Side-chain changes in a nanobody directed at a VRR-NUC domain-containing protein

The site on this VRR-NUC domain-containing protein posed a problem of mixed chemistry. Its largely helical surface set nonpolar side chains close to acidic and basic ones, so a binder had to cover greasy patches without stranding charges away from water. All structures and binding effects described here were computed, and none was measured experimentally.

Target sequence: MTKSESDIQSLILIYVTSLPESFAFRMNTGVSNNDGRFTRYGIPGQPDIFMIYRGRFIGVEVKTKTGRQSEKQKQWQRNCERAGGIYILARSVDDVRDRLMSEGLL

Starting nanobody sequence: QVQLQESGGGLVQAGGSLRLSCAASGSTSRIKFMGWYRQAPGKEREFVAGIFWSGSIYYADSVKGRFTISRDNDTVYLQMNSLKPEDTAVYYCAAYLPSYRGGSDLIDYWGQGTQVTVSS

This is the structural model for those sequences.
């Protein structure tokens, strides 16, 4: 994740947590090493930010202006949307706000 | 651990200017972002402008070109020019300290707000 992408992600998180009765958090994927015991956490391709807002599950994947989804991210998106979730590919706070408005959540 | 004190609000005629200040005090070393939000009567609080300690700056579309955010140490300023009646709101300073990995990342600190009223 680039410095610019990290700033965009943090700003989006700040925005979504300011919404009334939202529940939002950042979640990472990876492998941890705890005294020689490897633990995998997260799901490959999962978005940077998860939220529940007004009964909807929403994943927000943050990219810079030129960033593109990986194949794992595209698959995660398809699984999410098939299950009835909302997936937002966001390059700004405005992208998130616009999508929430179009879904009737704002 | 962190307290935010806003100042600079007031009554101004349309087209005028105001400069808001927000001074952070207390355990400020972990602040990564400070910014301004506003709330008009009967509306939800909305983002106005923010500055990351990395130097990145972000504005809401409704204020781009009219408002300028800046930072001097632990004090953040919002210069508001070409004010419109639609800018009338209580303006809140906010500070963000990101949590450790795997935790909730929330705005942890808010000021009490300062009223900005723009008359025609």
């Amino acid at each position: 994740m680039t410095k610019s992408e990290s700033d965009i992600q943090s700003l989006i998180l700040i925005y979504v947590t300011s919404l009334p009765e939202s529940f939002a958090f950042r979640m990472n994927t990876g492998v941890s090493n705890n005294d020689g015991r490897f633990t995998r956490y997260g799901i490959p391709g999962q978005p940077d930010i998860f939220m529940i807002y007004r009964g909807r599950f929403i994943g927000v994947e943050v990219k810079t202006k030129t960033g593109r989804q990986s194949e794992k991210q595209k698959q995660w998106q398809r699984n999410c949307e098939r299950a009835g979730g909302i997936y937002i590919l966001a390059r700004s706070v405005d992208d998130v706000r616009d999508r929430l408005m179009s879904e009737g959540l704002l | 651990q962190v307290q935010l004190q806003e100042s600079g609000g007031g009554l101004v005629q349309a087209g005028g200017s105001l400069r808001l200040s927000c001074a952070a005090s207390g355990s400020t070393s972990r602040i990564k972002f400070m910014g301004w939000y506003r709330q008009a009567p009967g509306k939800e609080r909305e983002f106005v402008a923010g500055i990351f300690w990395s130097g990145s700056i972000y504005y809401a579309d409704s204020v781009k070109g009219r408002f300028t955010i800046s930072r001097d140490n632990d004090t953040v300023y919002l210069q508001m020019n070409s004010l419109k009646p639609e800018d009338t709101a209580v303006y809140y300073c906010a500070a963000y300290l990101p949590s450790y990995r795997g935790g909730s990342d929330l705005i942890d600190y808010w000021g009490q707000g300062t009223q900005v009223t723009v008359s025609s």

Residues were numbered sequentially along each chain, not by an antibody convention. In the starting model, the binder's F33, F47, F52, Y58 and Y96 covered the target helix around L11 and I14. Binder S54 and S56 hydrogen-bonded to target D7, and binder D105 formed a salt bridge with target R26. Each variant was made from, and compared with, the best design so far, termed the working design.

The first variant changed F to L at position 33, S to G at position 54 and Y to G at position 96. F33 had rested on target L11 and I14, S54 had bonded to D7, and Y96 had covered I14. It was predicted to bind far more weakly. No reliable pose emerged, perhaps because three contacting side chains shrank together.

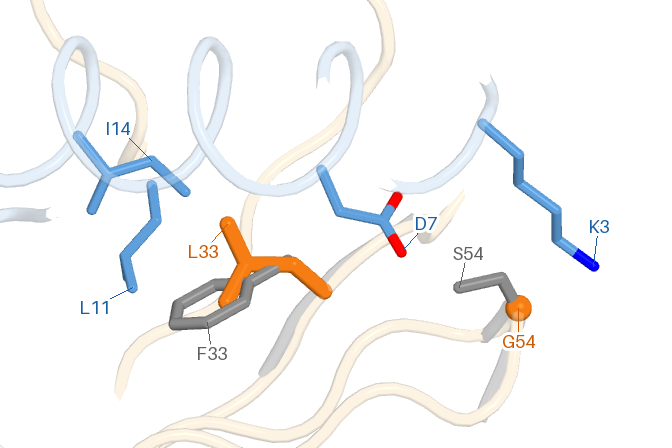
F to L at position 33 and S to G at position 54, overlaid on the earlier pose, with old side chains gray, new ones orange and target K3, D7, L11 and I14 blue. The close-ups each come from a single predicted structure, whose polar contacts are dashed; the text follows the consensus of the predictions, so the two can differ.

The second variant combined S to W at position 54, Y to L at position 96 and I to L at position 107. The first two sites had contacted target D7 and I14, while I107 had no steady partner. The modelled interaction became much weaker and its geometry uncertain. Tryptophan may have been too bulky beside D7.

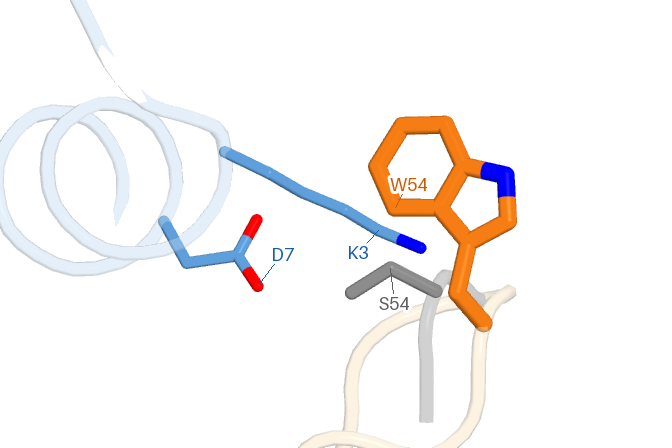
S to W at position 54, overlaid on the earlier pose near target K3 and D7.

Next, S to D at position 54 and S to G at position 56 replaced both serines bonded to target D7, alongside I to L at the noncontacting position 107. The variant was less likely to bind, by the model, and had no dependable pose. Losing both hydroxyls may have left D7 short of partners.

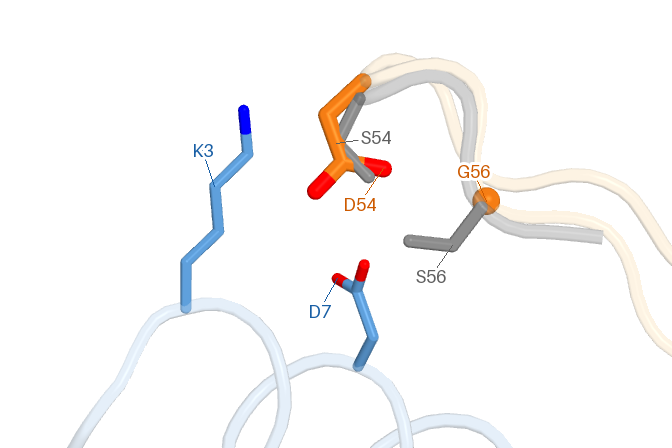
S to D at position 54 and S to G at position 56, overlaid on the earlier pose near target K3 and D7.

Two CDR3 residues without steady target contacts were then changed, S to F at position 104 and D to L at position 108. This variant was predicted to bind more tightly and became the working design. L108 lay against target I14, and F104 grazed target F25. Binder Y58 gained hydrogen bonds to target D7 and the S4 backbone, while binder S54 lost its bond to D7. Leucine plausibly suited the nonpolar I14 better than an acid, although neither change was tested alone.

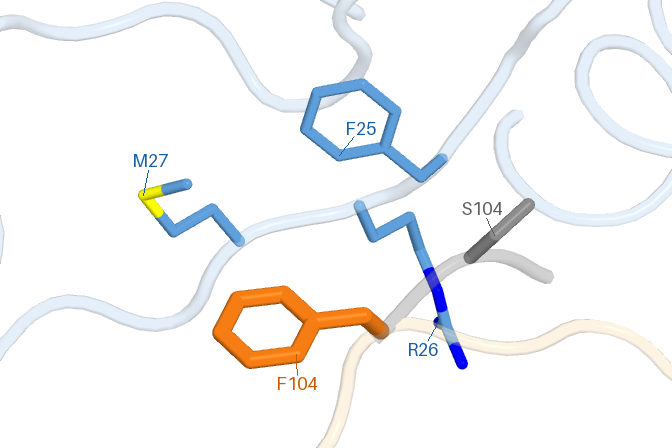
S to F at position 104 near target F25, R26 and M27, with the old binder overlaid on the new pose.

The following variant carried S to K at position 56 and I to Y at position 57. S56 had bonded to target D7, and I57 had brushed target M1. The pair was predicted to be very harmful, and the binder could not be placed reliably. Although lysine can pair with aspartate, its length may have fitted poorly here.

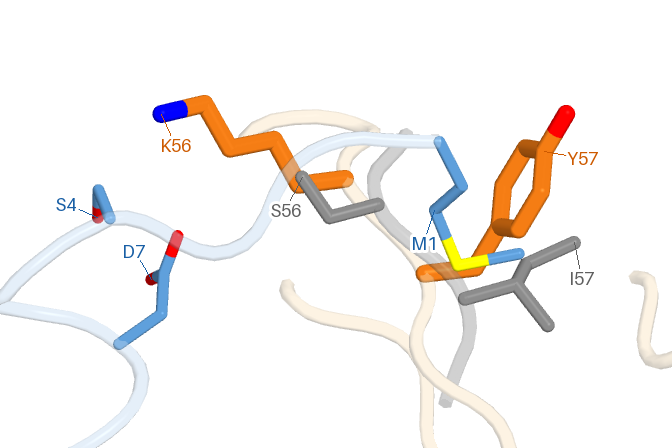
S to K at position 56 and I to Y at position 57, with target M1, S4 and D7.

A hydroxyl was added by F to Y at position 52 and another removed by Y to F at position 96. F52 had covered target D7, S10 and L11, and Y96 had met I14. Predicted binding fell sharply, leaving no trustworthy pose. The longer ring substituent at position 52 may have crowded the helix.

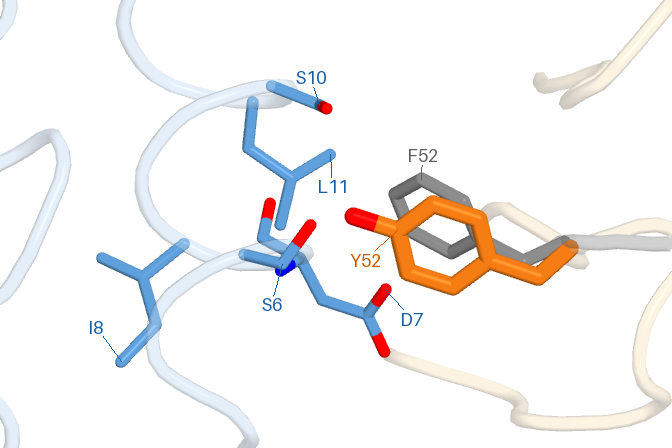
F to Y at position 52, overlaid on the earlier pose near target D7, S10 and L11.

Another variant made S to D at position 56, F to S at position 104 and L to D at position 108, whose old residues had met target D7, F25 and I14, respectively. It was much less likely to bind, by the model, and its placement was unresolved. It undid both retained changes and added an acid that D7 would probably repel.

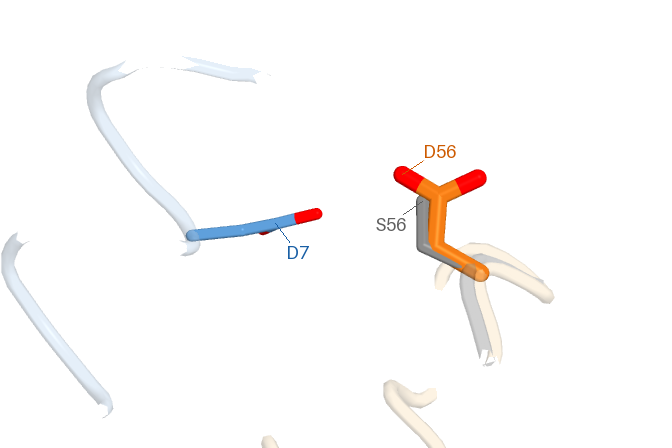
S to D at position 56, overlaid on the earlier pose beside target D7.

S to D at position 54 was then joined with F to S at position 104 and L to E at position 108. S54 no longer had a steady contact, whereas F104 grazed target F25 and L108 covered I14. The modelled interaction weakened greatly, with no settled pose. Glutamate was probably a poor substitute for leucine against I14.

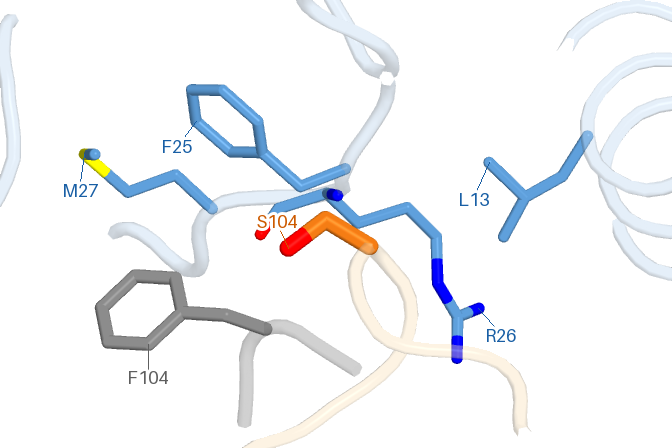
F to S at position 104, overlaid on the earlier pose near target L13, F25, R26 and M27.

The next changes were F to W at position 33 and Y to L at position 58. F33 had contacted target L11 and I14, while Y58 had lain along K3, D7 and L11 and hydrogen-bonded to S4 and D7. Far weaker binding was predicted, without a credible pose. Leucine could not make those side-chain hydrogen bonds, and tryptophan may have been oversized.

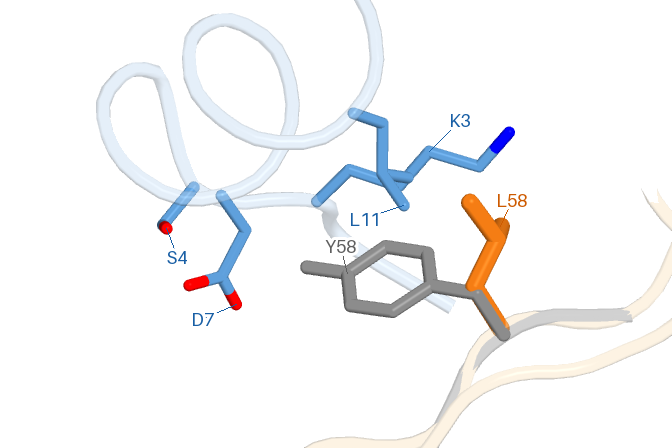
Y to L at position 58, overlaid on the earlier pose near target K3, S4, D7 and L11.

Y to F at position 58 removed the hydroxyl from that same residue, and Y to D at position 96 replaced a ring lying on target I14. Together they were predicted to be harmful. F58 kept the packing but lost both hydrogen bonds. The pose shifted, D96 formed a salt bridge with target R26, and binder L106 left I14. Binder G103 and F104 gained contacts with target N28 and F25, but binder K32 approached the like-charged R26. The gains apparently did not repay the losses.

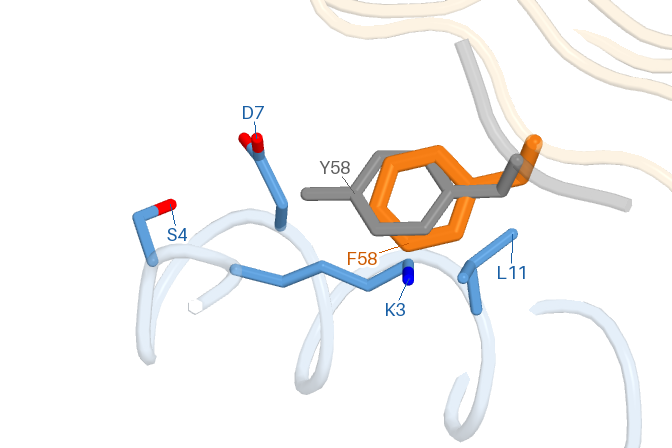
Y to F at position 58, with target K3, S4, D7 and L11.

Three amides were introduced next: Y to Q at position 58, Y to N at position 96 and F to Q at position 104. The old rings had met the target around D7, I14 and F25, respectively. The variant was predicted to bind more weakly. Q58 still touched D7 and L11 but made neither hydrogen bond, N96 stayed on I14, and Q104 had no steady partner. Binder E44 gained contact with target R97. The loss of tyrosine's bonds may again have mattered.

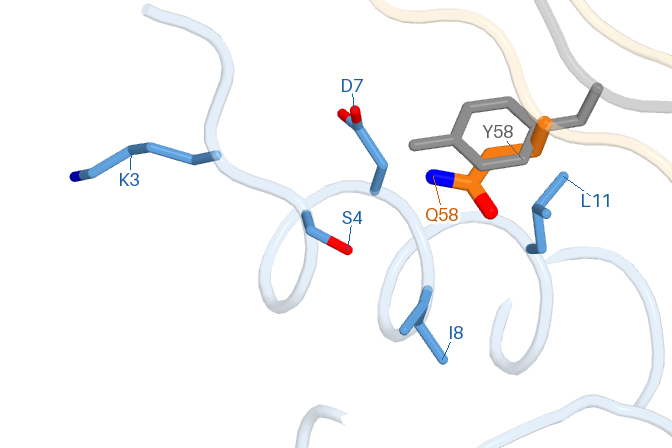
Y to Q at position 58, with target K3, S4, D7, I8 and L11.

A further variant combined F to H at position 52, S to R at position 56 and F to K at position 104. F52 had covered target D7, S10 and L11, S56 had bonded to D7, and F104 had skimmed F25. The model rated binding much less likely and gave no firm pose. Arginine may have crowded D7, and lysine may have been repelled by target R26.

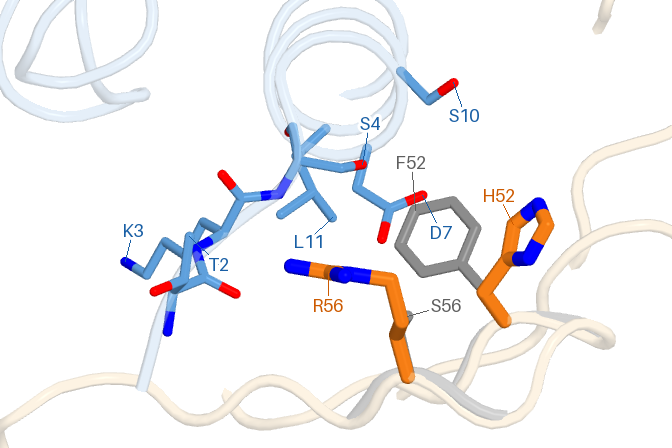
F to H at position 52 and S to R at position 56, overlaid on the earlier pose near target D7, S10 and L11.

The same two CDR2 contacts around target D7 were altered by F to K at position 52 and S to H at position 56. The modelled interaction was much weaker, with an indeterminate pose. Potential partners for the acid were apparently insufficient, perhaps because neither side chain fitted the space.

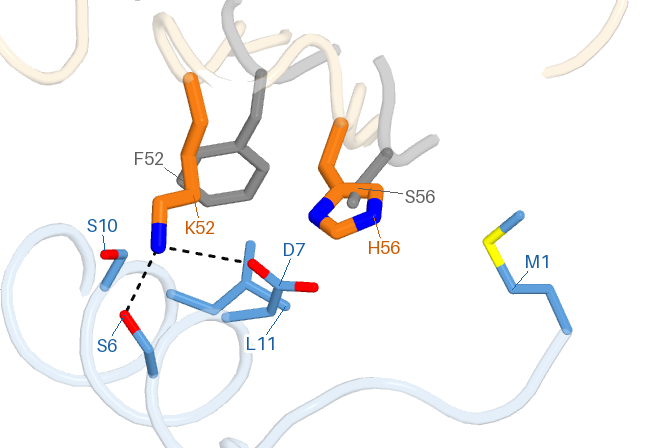
F to K at position 52 and S to H at position 56, with target S6, D7, S10 and L11.

In CDR3, Y to F at position 96, L to Y at position 106 and L to R at position 108 altered three residues lying on target I14, of which L106 also touched L13. Weaker binding was predicted. In a shifted pose, F96 and Y106 contacted I14, Y106 hydrogen-bonded to target S10, and R108 bonded to target T17 and the I14 backbone. These polar contacts seemingly did not make up for the leucine packing they replaced.

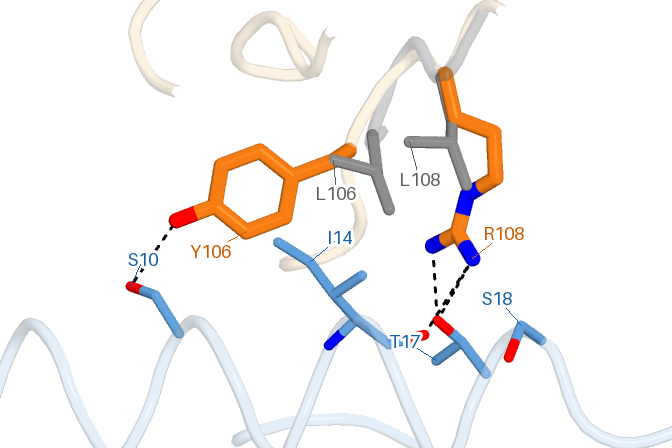
L to Y at position 106 and L to R at position 108 near target S10, I14, T17 and S18, with the old binder overlaid on the new pose.

Then came S to D at position 54, F to S at position 104 and L to P at position 108. S54 lacked a steady partner, and the other two had touched target F25 and I14. The set was predicted to be strongly harmful, and no clear pose was found. Proline may have distorted the loop as well as removing leucine's contact.

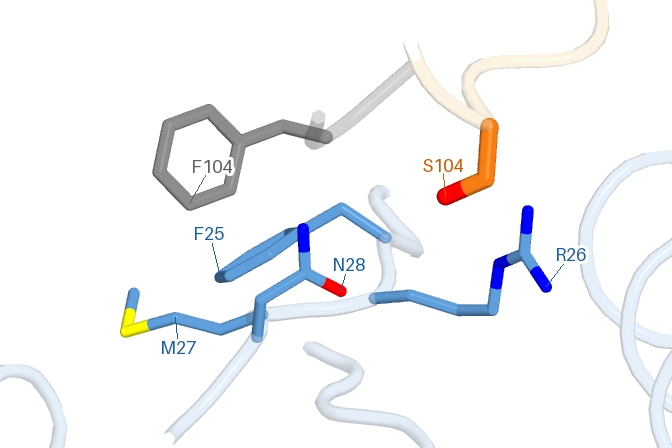
F to S at position 104, overlaid on the earlier pose near target F25, R26, M27 and N28.

The next variant made F to L at position 33, S to G at position 56 and Y to L at position 96. F33 had covered target L11 and I14, S56 had bonded to D7, and Y96 had rested on I14. It was more likely to bind, by the model, and became the working design. Both leucines kept the rings' contacts, while G56 only skirted D7. Binder K32 gained a hydrogen bond to target S10, and framework Y37 reached target Y15 and bonded to the L11 backbone, although binder L106 left I14. Smaller side chains may have let the helix settle closer. Each change had appeared in an earlier, lower-ranked variant, so context evidently mattered.

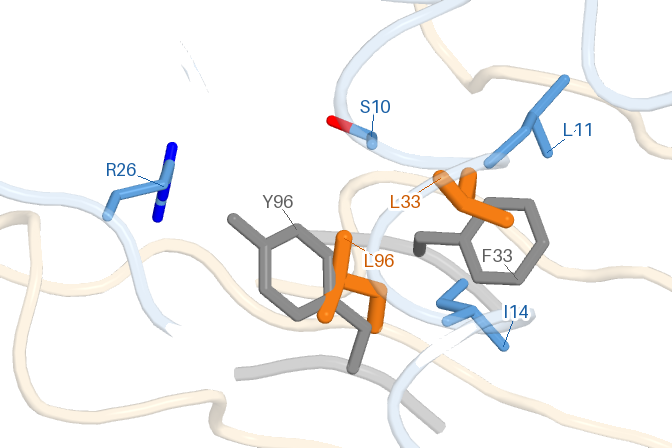
F to L at position 33 and Y to L at position 96, with target S10, L11, I14 and R26.

L to F at position 33 was then combined with S to N at position 54 and G to S at position 103. L33 had lain on target L11 and I14, while S54 and G103 had lightly touched D7 and R26. Predicted binding dropped steeply, and the pose became unreliable. The restored ring may no longer have fitted the rearranged interface.

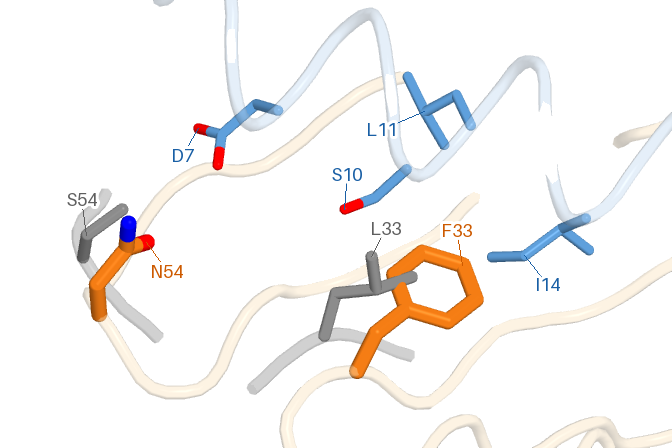
L to F at position 33 and S to N at position 54, with target D7, S10, L11 and I14.

F to W at position 52 and G to E at position 102 replaced a residue covering target D7, S10 and L11 and one grazing R26 and N28. The modelled interaction got far weaker, with no assured placement. Either enlargement could have obstructed the approach to the target.

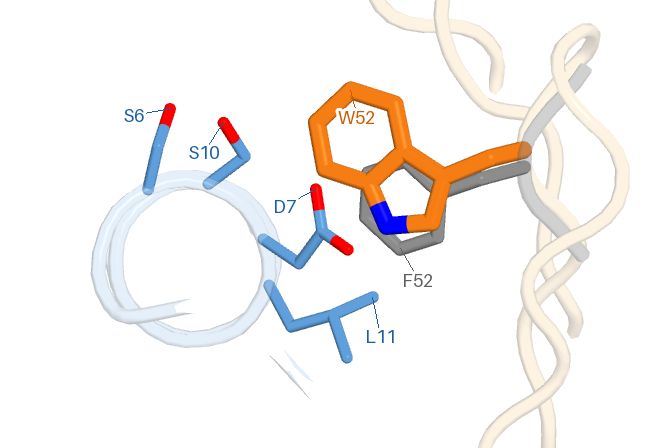
F to W at position 52, with target S6, D7, S10 and L11.

Another variant joined F to S at position 52, S to D at position 54 and G to D at position 103. F52 had covered target D7, S10 and L11, while S54 and G103 had brushed D7 and R26. It was predicted to bind more tightly and became the working design. S52 hydrogen-bonded to D7, D54 lay at the edge of target K3, and D103 made a backbone hydrogen bond with R26. Binder K32 gained a bond to target S6, and binder L96 reached target S10. Binder L33 exchanged I14 for D7, and binder L106 lost target L13 and T17. A small donor probably suited D7, and both acids lay near basic residues, but no change was isolated.

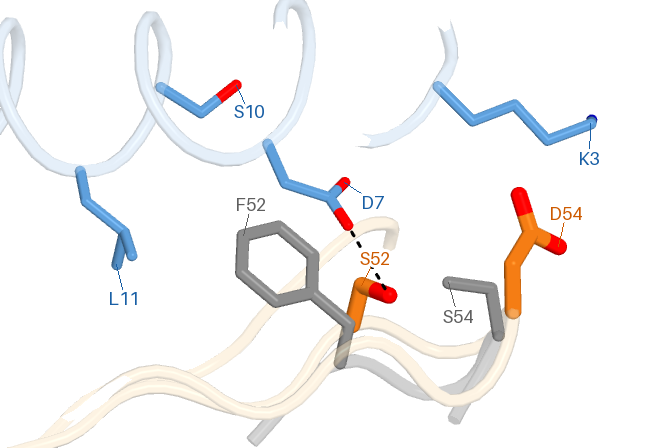
F to S at position 52 and S to D at position 54, with target K3, D7, S10 and L11.

This design was the best overall, with a confidently modelled interface, and was predicted to bind far more tightly than the start. It retained the new residues L33, S52, D54, G56, L96, D103, F104 and L108.

Final nanobody sequence: QVQLQESGGGLVQAGGSLRLSCAASGSTSRIKLMGWYRQAPGKEREFVAGISWDGGIYYADSVKGRFTISRDNDTVYLQMNSLKPEDTAVYYCAALLPSYRGDFDLILYWGQGTQVTVSS

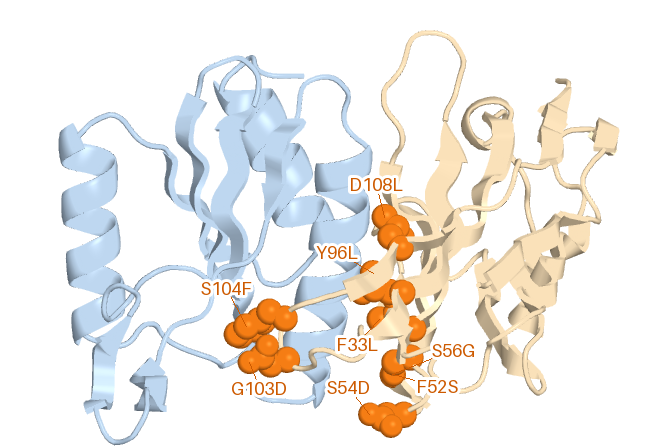
The final complex, with the target pale blue, the binder pale orange and side chains differing from the start as orange spheres.

Overall, the predictions favored nonpolar cover for target L11 and I14, supplied on L11 by binder L33, F47 and Y58, and on I14 by Y37, A94, L96, L108 and W110. Target D7 was best served by hydroxyls from a small serine at binder position 52 and tyrosine at position 58, while binder K32 bonded to target S6 and S10. Binder D103 and F104 made backbone hydrogen bonds with target R26, against which F104 and L106 also lay. Framework E44 and E46 added salt bridges to target R54 and R97.

The predictions disfavored variants that replaced Y58, put a charge or proline at position 108, placed large or charged residues at position 56, or introduced Y, W, H or K at position 52. Because every variant carried several changes, these preferences remained inferences from combinations.